The surface covered by this binder was mostly beta sheet: neighbouring strands, edged by short loops, where serines and glutamates lay beside exposed isoleucines and a histidine. It belonged to the phosphocarrier protein HPr from Planctomycetaceae, and the binder was a 123-residue nanobody.

The target sequence: MMEPRHIEMGDLHSCSEEVIVNLEHGLHLVPCSKIAELARSHECEIHIRKLDQVVDAKAVFDLMTLRADQGTHLIIEAEGPFAEQAVQQMRDLFENDFYVDRSRPS

The starting nanobody: EVQLLESGGGEVQPGGSLRLSCAASGFTISDYATSWYRQAPGKQREWVSTITKDGKTNYAESVKGRFTISRDNAKNTLYLQMSSLRAEDTAVYYCATLARPNPRNPFNWKEYWGQGTLVTVKP

Co-folded model of the target and the binder:
């Protein structure tokens, strides 16, 4: 009997990766909005975990309840179509500090 | 078994330097982001610095320019080089990480902390 999450179907996966909040003021409304916008562009389910707290990455105000300060380790969890791509795009967003410190306003 | 073991703490004069070590076992330290935290008596634990698995380093504003995080992958060890130490840096210092002890389970992340090492900067 195949396990329900078998991985050799191409565009269906379960994937998780660690990301770090590196914003001086943490995950305030702007970075949370950018997370949700990226998450909503994907069909897969995307959740963000802080210890035992898990929130839907597509929901801006749920993301704000994480109260993730600078230095917080979070887990991006994705299940469904193109989960690995979604996680990688989330990693890129966090690694670029949500592009909030760029020379241009968003 | 995943373990983190800090060492290198001690007493130092203001303006002095110390190097803290965090020896990791049971996992490969370069596969995960690893952080230093500190806790002064009667205060909440605060983040100090992080090195990501890709080697990017970040620091709390209070230590930027004075502390340097690094790792030696061959020794599976994280370091915190502390310079220009101040009385406010007096704390127990901890290393910590999130890791997956079984990488085949994508959602089995666990939090690991060392026991801490005391740094005392004399007033």
């Amino acid at each position: 009997m195949m396990e329900p999450r078998h991985i050799e179907m191409g565009d269906l996966h379960s994937c998780s990766e660690e990301v770090i909040v590196n914003l001086e003021h943490g995950l305030h409304l702007v970075p949370c909005s950018k997370i949700a916008e990226l998450a909503r562009s994907h069909e897969c389910e995307i959740h963000i975990r802080k210890l035992d707290q898990v929130v839907d990455a597509k929901a801006v105000f749920d993301l704000m309840t994480l109260r993730a300060d600078q230095g917080t380790h979070l887990i991006i969890e994705a299940e469904g179509p193109f989960a690995e791509q979604a996680v990688q795009q989330m990693r890129d967003l966090f690694e670029n500090d949500f592009y909030v410190d760029r020379s241009r306003p968003s | 078994e995943v373990q983190l073991l800090e060492s290198g703490g001690g007493e130092v004069q203001p303006g002095g330097s110390l190097r803290l070590s965090c020896a990791a076992s049971g996992f490969t330290i370069s596969d995960y982001a690893t952080s230093w935290y500190r806790q002064a008596p009667g205060k909440q634990r605060e983040w100090v610095s992080t090195i990501t698995k890709d080697g990017k380093t970040n620091y709390a504003e209070s230590v930027k320019g004075r502390f340097t995080i690094s790792r030696d992958n061959a020794k599976n060890t994280l370091y915190l080089q502390m310079s220009s130490l101040r009385a406010e840096d007096t704390a127990v210092y901890y290393c910590a990480t999130l890791a997956r002890p079984n990488p085949r389970n994508p959602f089995n992340w666990k939090e690991y902390w060392g026991q801490g090492t005391l740094v005392t900067v004399k007033p």

All structures and binding changes here were predicted by computer, and none was observed in an experiment. Residues are numbered sequentially along each chain, without an antibody numbering scheme. Each round made substitutions in the best nanobody so far, called the template, within or beside its binding loops, CDR1, CDR2 and CDR3.

Round 1 paired Lys56Tyr with Arg104Gln. Lys56, in CDR2, hydrogen-bonded to the backbone of target Glu95, while Arg104, in CDR3, had no steady contact. With these substitutions, the binder was predicted to grip the target far worse. It could not be placed reliably on HPr, which left the cause unclear.

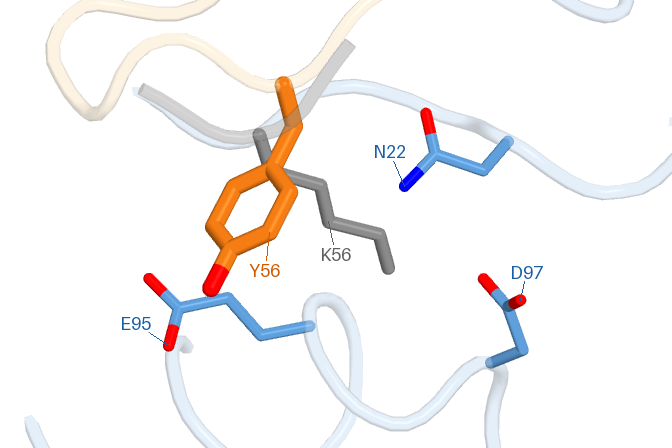
Lys56Tyr near target Asn22, Glu95 and Asp97, with the old side chain gray, the new one orange and target residues blue. In every panel, a dashed line is a polar contact in that particular model; the description keeps to bonds found in a majority of the models.

Round 2 made Thr50Ile and Asp54Tyr in CDR2. Thr50 rested on target Ile20, and Asp54 formed a salt bridge with target Arg91. The pair rendered the binder much less potent in the prediction. No dependable pose emerged, though either larger side chain may have crowded the interface.

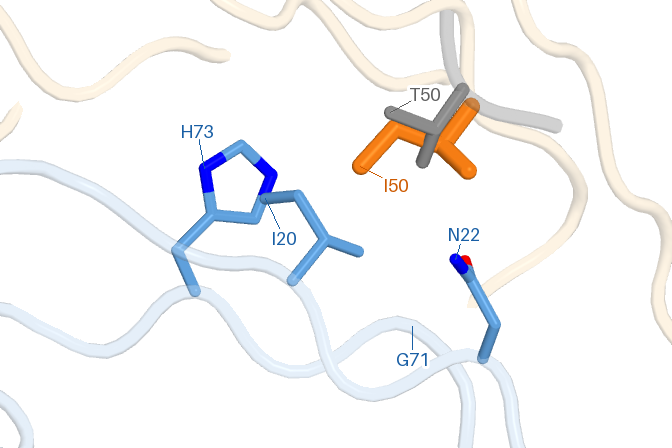
Thr50Ile beside target Ile20, Asn22, Gly71 and His73.

Round 3 brought Phe107Leu and Glu111Gly to CDR3. Phe107 lay across target Ser14, Ser16, Glu77 and Glu79, and Glu111 touched target Leu51. With both applied, binding was expected to weaken sharply. The complex became uncertain. Losing a broad ring could have cost packing, and glycine could have loosened the loop.

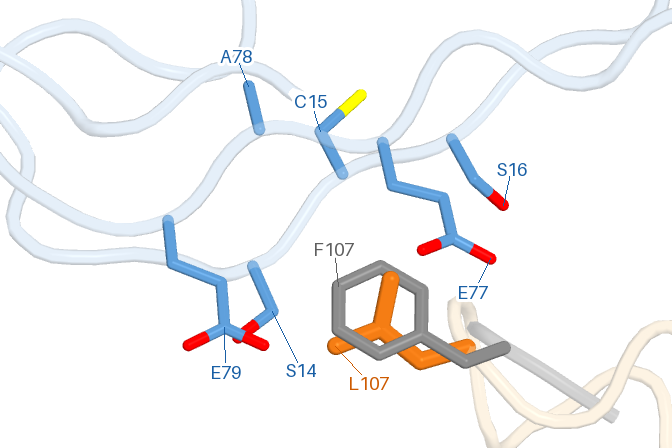
Phe107Leu over target Ser14, Ser16, Glu77 and Glu79.

Round 4 combined Thr50Leu, over target Ile20, with Pro106Gln in CDR3, where the proline's backbone hydrogen-bonded to target Ser16. As modelled, the variant probably bound far worse, and it found no convincing position. A second setback involving a larger residue at 50 hinted at limited room, although neither substitution was tested alone.

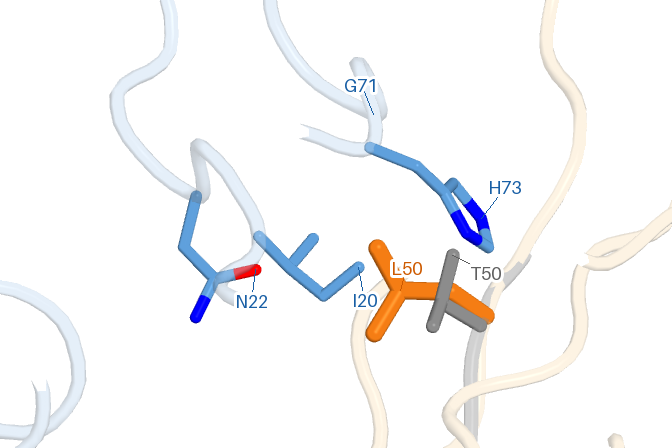
Thr50Leu with target Ile20, Asn22, Gly71 and His73.

Round 5 tried Asn58Val and Pro106Leu. Asn58, in CDR2, leaned on target Asn22 and hydrogen-bonded to it, while Pro106 had its backbone bond to target Ser16. The computed variant looked like a much worse binder than the template. Without a trustworthy structure, neither change could be blamed.

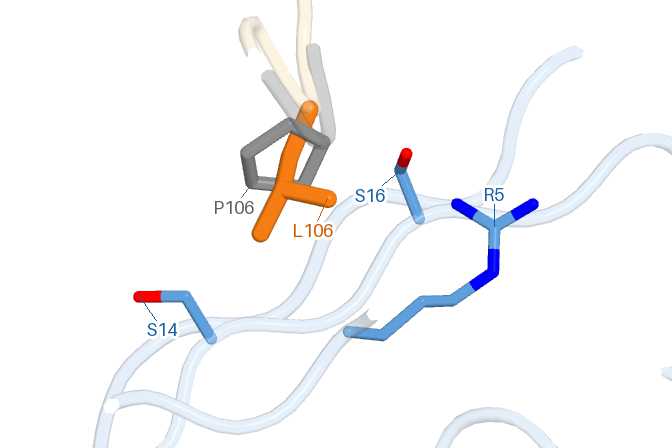
Pro106Leu near target Arg5, Ser14 and Ser16.

Round 6 joined Tyr32Asn to Phe107Leu. Tyr32, in CDR1, only grazed target Glu18, whereas Phe107 spanned two target strands. In predicted binding, the pair made the binder far inferior to the template, with no settled pose. Phe107Leu had now featured in two large losses, suggesting that the ring mattered.

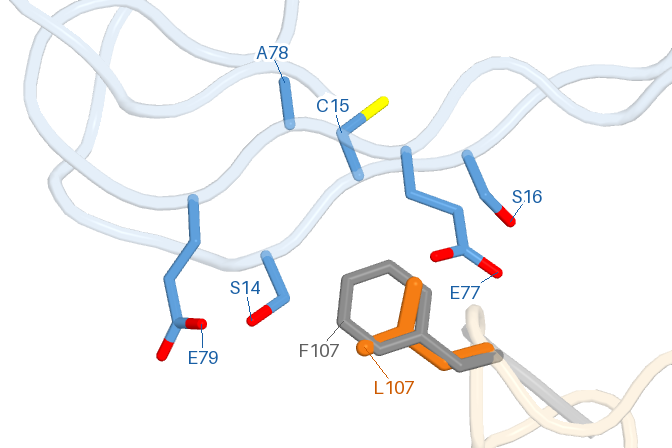
Phe107Leu against target Ser14 to Ser16 and Glu77 to Glu79.

Round 7 introduced Ala33Asn and Lys53Glu. Ala33, in CDR1, touched target Ile20 and made a backbone hydrogen bond to target Glu18. Lys53, in CDR2, formed a salt bridge with target Glu17. With these changes, the modelled grip was far worse. No reliable contacts could be read, but a glutamate facing Glu17 plausibly turned attraction into repulsion.

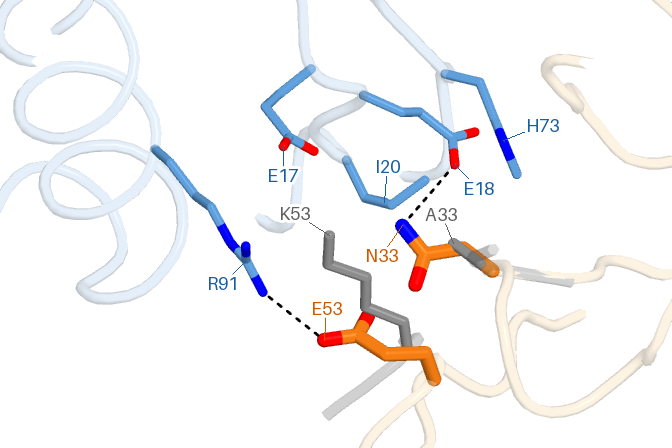
Ala33Asn and Lys53Glu among target Glu17, Glu18, Ile20 and Arg91.

Round 8 tested Lys56His and Leu98Tyr. Lys56 reached the backbone of target Glu95, and Leu98, in CDR3, sat against target His73 and Ile75. The substitutions left the binder with much lower predicted potency. Its placement was too uncertain to show which was responsible.

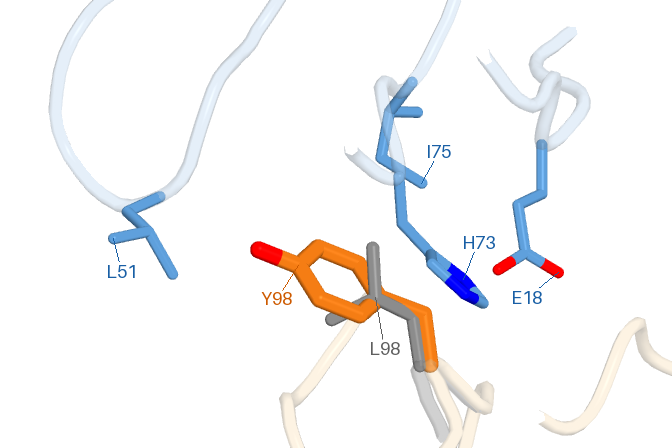
Leu98Tyr near target Glu18, Leu51, His73 and Ile75.

Round 9 made Ala33Leu and Asn58Leu, replacing the alanine beside target Glu18 and Ile20 and the asparagine bonded to target Asn22. With both applied, binding was expected to strengthen, and this variant became the template. Leu33 kept the backbone bond and packed along target Glu18, Val19 and Ile20. Leu58 touched target Ile20 and Asn22, and the binder's framework Trp47 also reached Ile20. Burying that greasy isoleucine may have outweighed the loss of the Asn22 hydrogen bond and of the salt bridge from binder Asp54 to target Arg91.

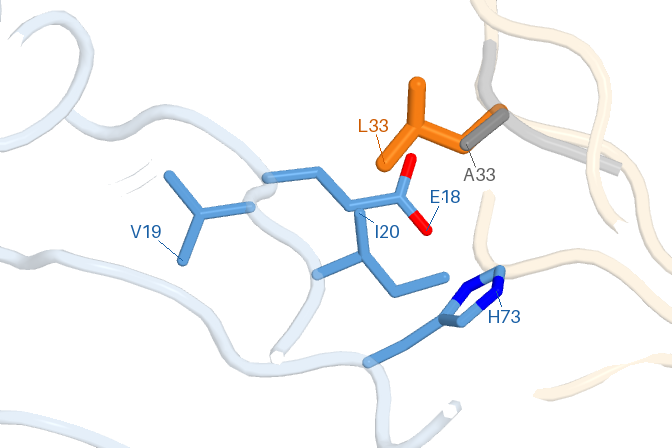
Ala33Leu beside target Glu18, Val19, Ile20 and His73.

Round 10 paired Leu33Asp with Glu111Ile. Leu33 covered target Glu18 through Ile20, and Glu111 touched target Leu51. By the prediction, this variant probably bound worse. Asp33 gained a salt bridge to target Arg91, but gave up Val19 and Ile20 and sat near the like charge of Glu18. Ile111 made no steady contact. The new charge pairing apparently did not repay the lost packing.

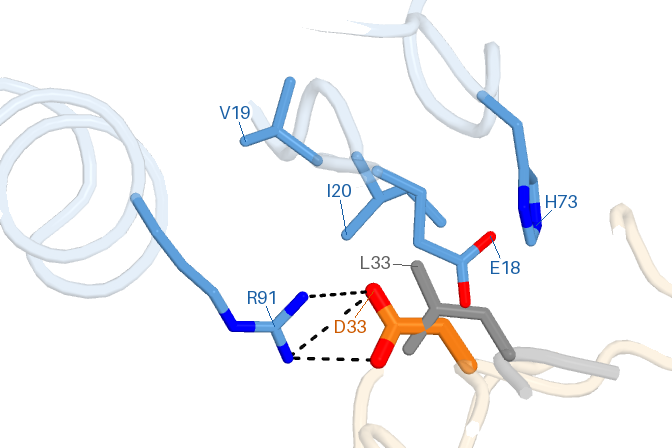
Leu33Asp with target Glu18, Val19, Ile20 and Arg91.

Round 11 combined Tyr32Asn and Trp109Gly. Tyr32 brushed target Glu18, while Trp109, in CDR3, hydrogen-bonded to target Ser16 and covered it along with Glu17, Glu18 and Ile75. The modelled variant looked like a far worse binder than the template and had no dependable pose. Removing the large indole seemed the likelier cause.

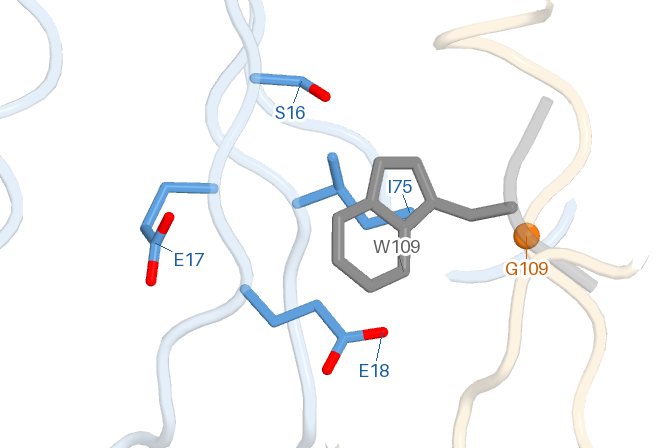
Trp109Gly over target Ser16, Glu17, Glu18 and Ile75.

Round 12 tried Leu33Tyr and Arg100Leu. Leu33 lay along target Glu18 through Ile20, and in this template Arg100, in CDR3, hydrogen-bonded to target Ser16. For computed binding, the result was far inferior to the template. The pose was unresolved, so an oversized ring at 33 and the loss of the arginine's bond both remained possible reasons.

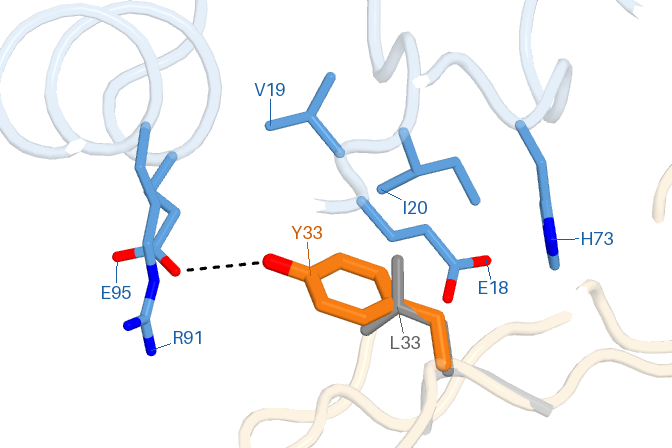
Leu33Tyr near target Glu18, Val19, Ile20 and Arg91.

Round 13 made Leu98Tyr and Trp109Tyr. Leu98 now touched target Glu18, His73 and Ile75, while Trp109 stretched from target Ser16 to Ile75. With the two tyrosines, the binder was predicted to grip far worse. Tyr98 left Glu18 but kept His73 and Ile75, and added packing and a hydrogen bond at target Leu51. Tyr109 held only Glu18 and Ile75, losing target Ser16 and Glu17, which pointed to the missing tryptophan as the larger problem.

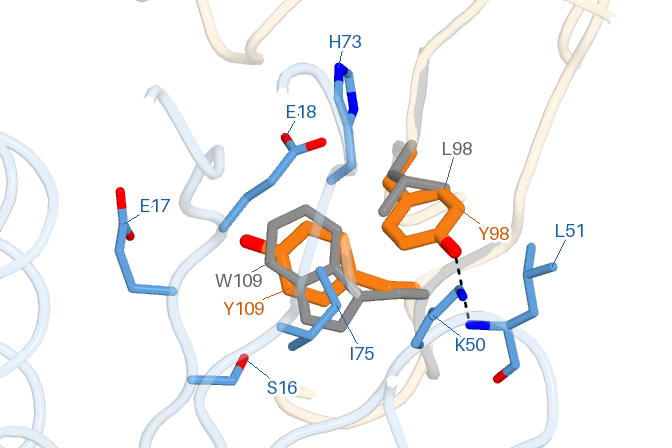
Trp109Tyr and Leu98Tyr with target Ser16, Glu18, Leu51, His73 and Ile75.

Round 14 put Tyr32Arg and Leu33His into CDR1, where the tyrosine skimmed target Glu18 and the leucine covered Glu18 through Ile20. They rendered the binder less potent, as computed. Arg32 found no steady partner. His33 hydrogen-bonded to the Glu18 backbone but lost target Val19, and binder Trp47 slipped off Ile20. A polar ring perhaps fitted this patch less well than leucine.

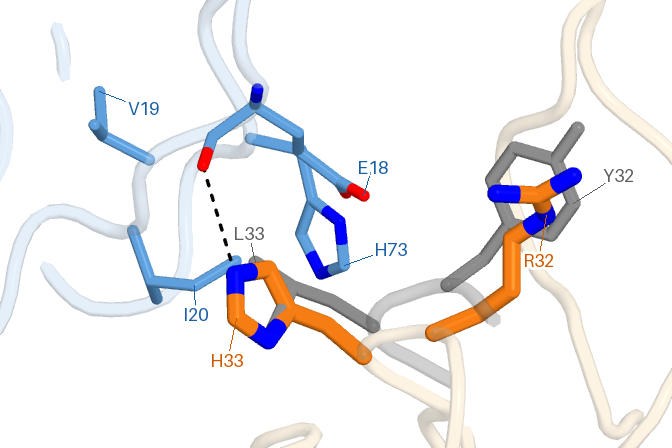
Leu33His and Tyr32Arg near target Glu18, Val19, Ile20 and His73.

Round 15 combined Leu33Ile, Leu58Arg and Tyr59Arg. Both leucines touched target Ile20, while Tyr59, in CDR2, scarcely reached target Gln70. With all three applied, binding was expected to weaken. Arg58 gained a salt bridge to target Asp97 and a hydrogen bond to the backbone of target Glu95, and Ile33 reached target His73. However, binder positions 33, 47 and 58 all let go of Ile20, which plausibly cost more.

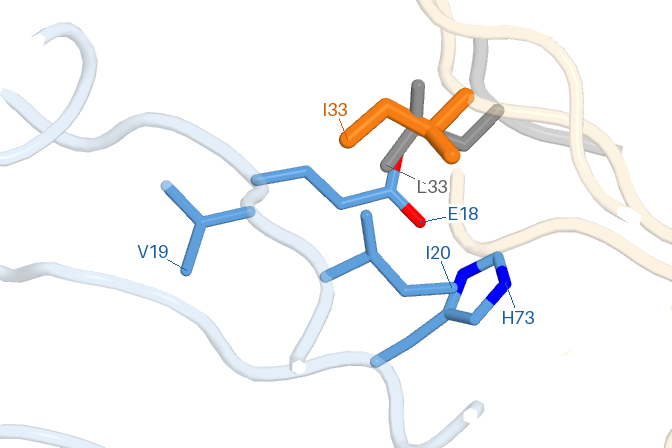
Leu33Ile beside target Glu18, Val19, Ile20 and His73.

Round 16 tested Ser35Asn and Pro106Asn. Ser35, in CDR1, hydrogen-bonded to target His73, and Pro106 touched target Ser14 and Ser16. The variant probably bound worse, according to the prediction. Asn35 kept its bond and added packing on His73, Asn106 added hydrogen bonds to Ser14, and binder Glu111 lost target Leu51. These contacts did not clearly explain the decline.

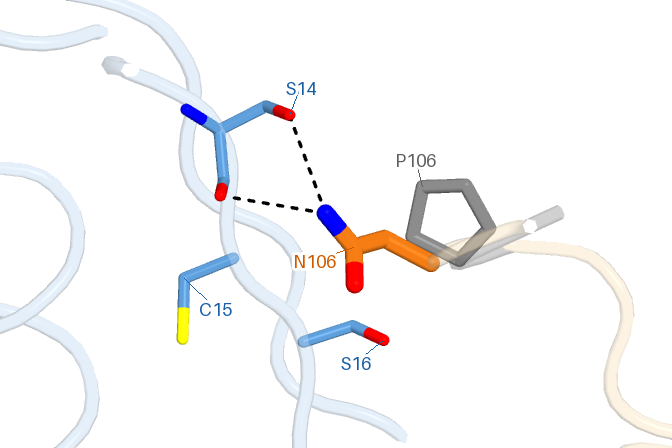
Pro106Asn along target Ser14, Cys15 and Ser16.

Round 17 paired Tyr32His with Pro106Thr. Tyr32 grazed target Glu18, while Pro106 rested on target Ser14 and bonded through its backbone to Ser16. The modelled variant looked like a better binder than the template and replaced it. His32 still hardly touched the target. Thr106 kept the backbone bond, hydrogen-bonded to Ser14 and packed against target Ser14 and Cys15. Its compact mix of hydroxyl and methyl may have suited this strand, though a contribution from His32 could not be excluded.

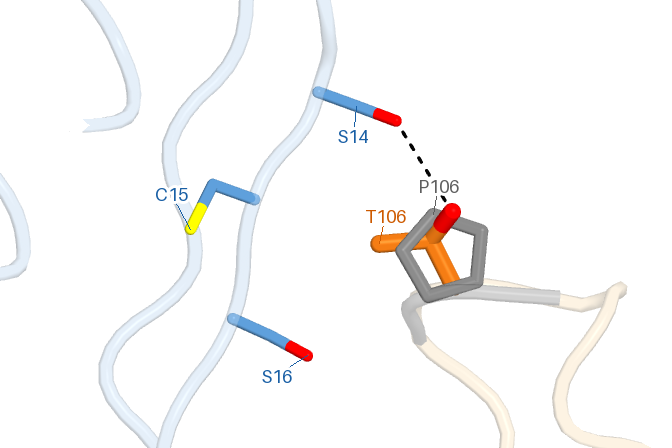
Pro106Thr along target Ser14, Cys15 and Ser16.

Round 18 brought together Ile29Leu, Leu98Tyr and Glu111Phe. Ile29, in CDR1, had no steady contact, Leu98 touched target Glu18, His73 and Ile75, and Glu111 touched target Leu51. In predicted binding, the trio made the binder superior to the template, and it was kept. Tyr98 retained the leucine's partners, added target Leu74 and hydrogen-bonded to the Leu51 backbone, while Phe111 covered Leu51 and His73. This aromatic packing apparently outweighed three losses: binder Trp47, Lys56 and Trp109 parted from target Ile20, Glu95 and Glu18, respectively. The earlier setbacks with Leu98Tyr may therefore have come from the accompanying substitutions or the different templates.

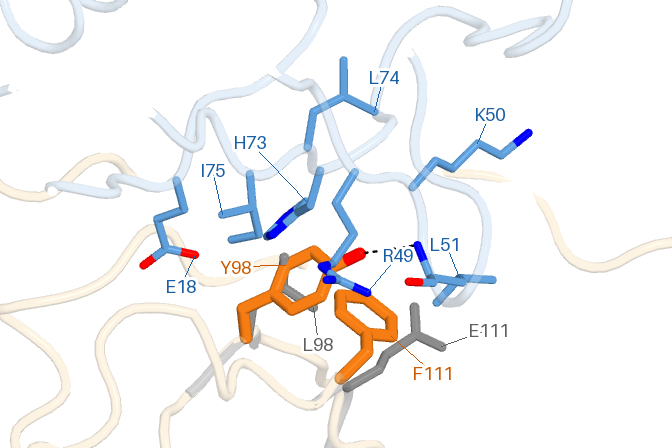
Leu98Tyr and Glu111Phe among target Glu18, Leu51, His73, Leu74 and Ile75.

That variant was the best overall and was predicted to bind far better than the starting nanobody. It carried Ile29Leu, Tyr32His, Ala33Leu, Asn58Leu, Leu98Tyr, Pro106Thr and Glu111Phe.

Its sequence: EVQLLESGGGEVQPGGSLRLSCAASGFTLSDHLTSWYRQAPGKQREWVSTITKDGKTLYAESVKGRFTISRDNAKNTLYLQMSSLRAEDTAVYYCATYARPNPRNTFNWKFYWGQGTLVTVKP

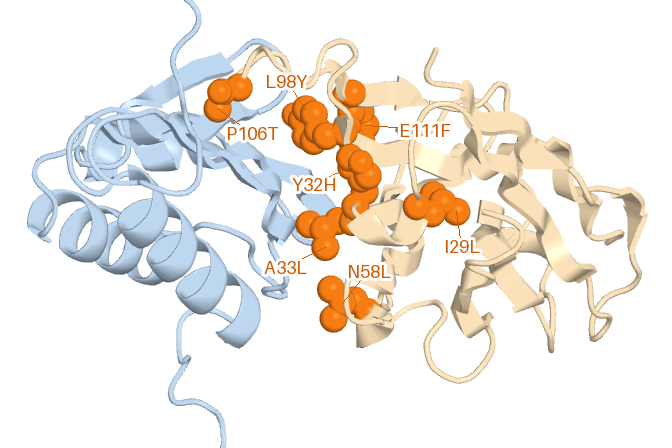
The final complex, with the target pale blue, the binder pale orange and side chains that differ from the start as orange spheres.

Because substitutions always came in groups, the lessons for single positions remained inferences. The predictions favored an aromatic CDR3 spread over the sheet, with Phe107 and Trp109 around target Ser16, and Tyr98 and Phe111 around target Leu51 and His73. They also favored leucine at binder position 33 along target Glu18 to Ile20, leucine at 58 against target Asn22, and threonine at 106 beside target Ser14. The best design retained the binder's small Ser35 and Thr50, its Lys53 opposite target Glu17, and its framework Tyr37 and Trp47 at target Gly71.

The predictions went against designs that shrank the rings at binder positions 107 or 109, enlarged 50, reversed the charge at 53, or put a polar, aromatic or beta-branched residue at 33. Extra salt bridges and hydrogen bonds were not enough by themselves: on this surface, the predictions favored them when close packing was preserved as well.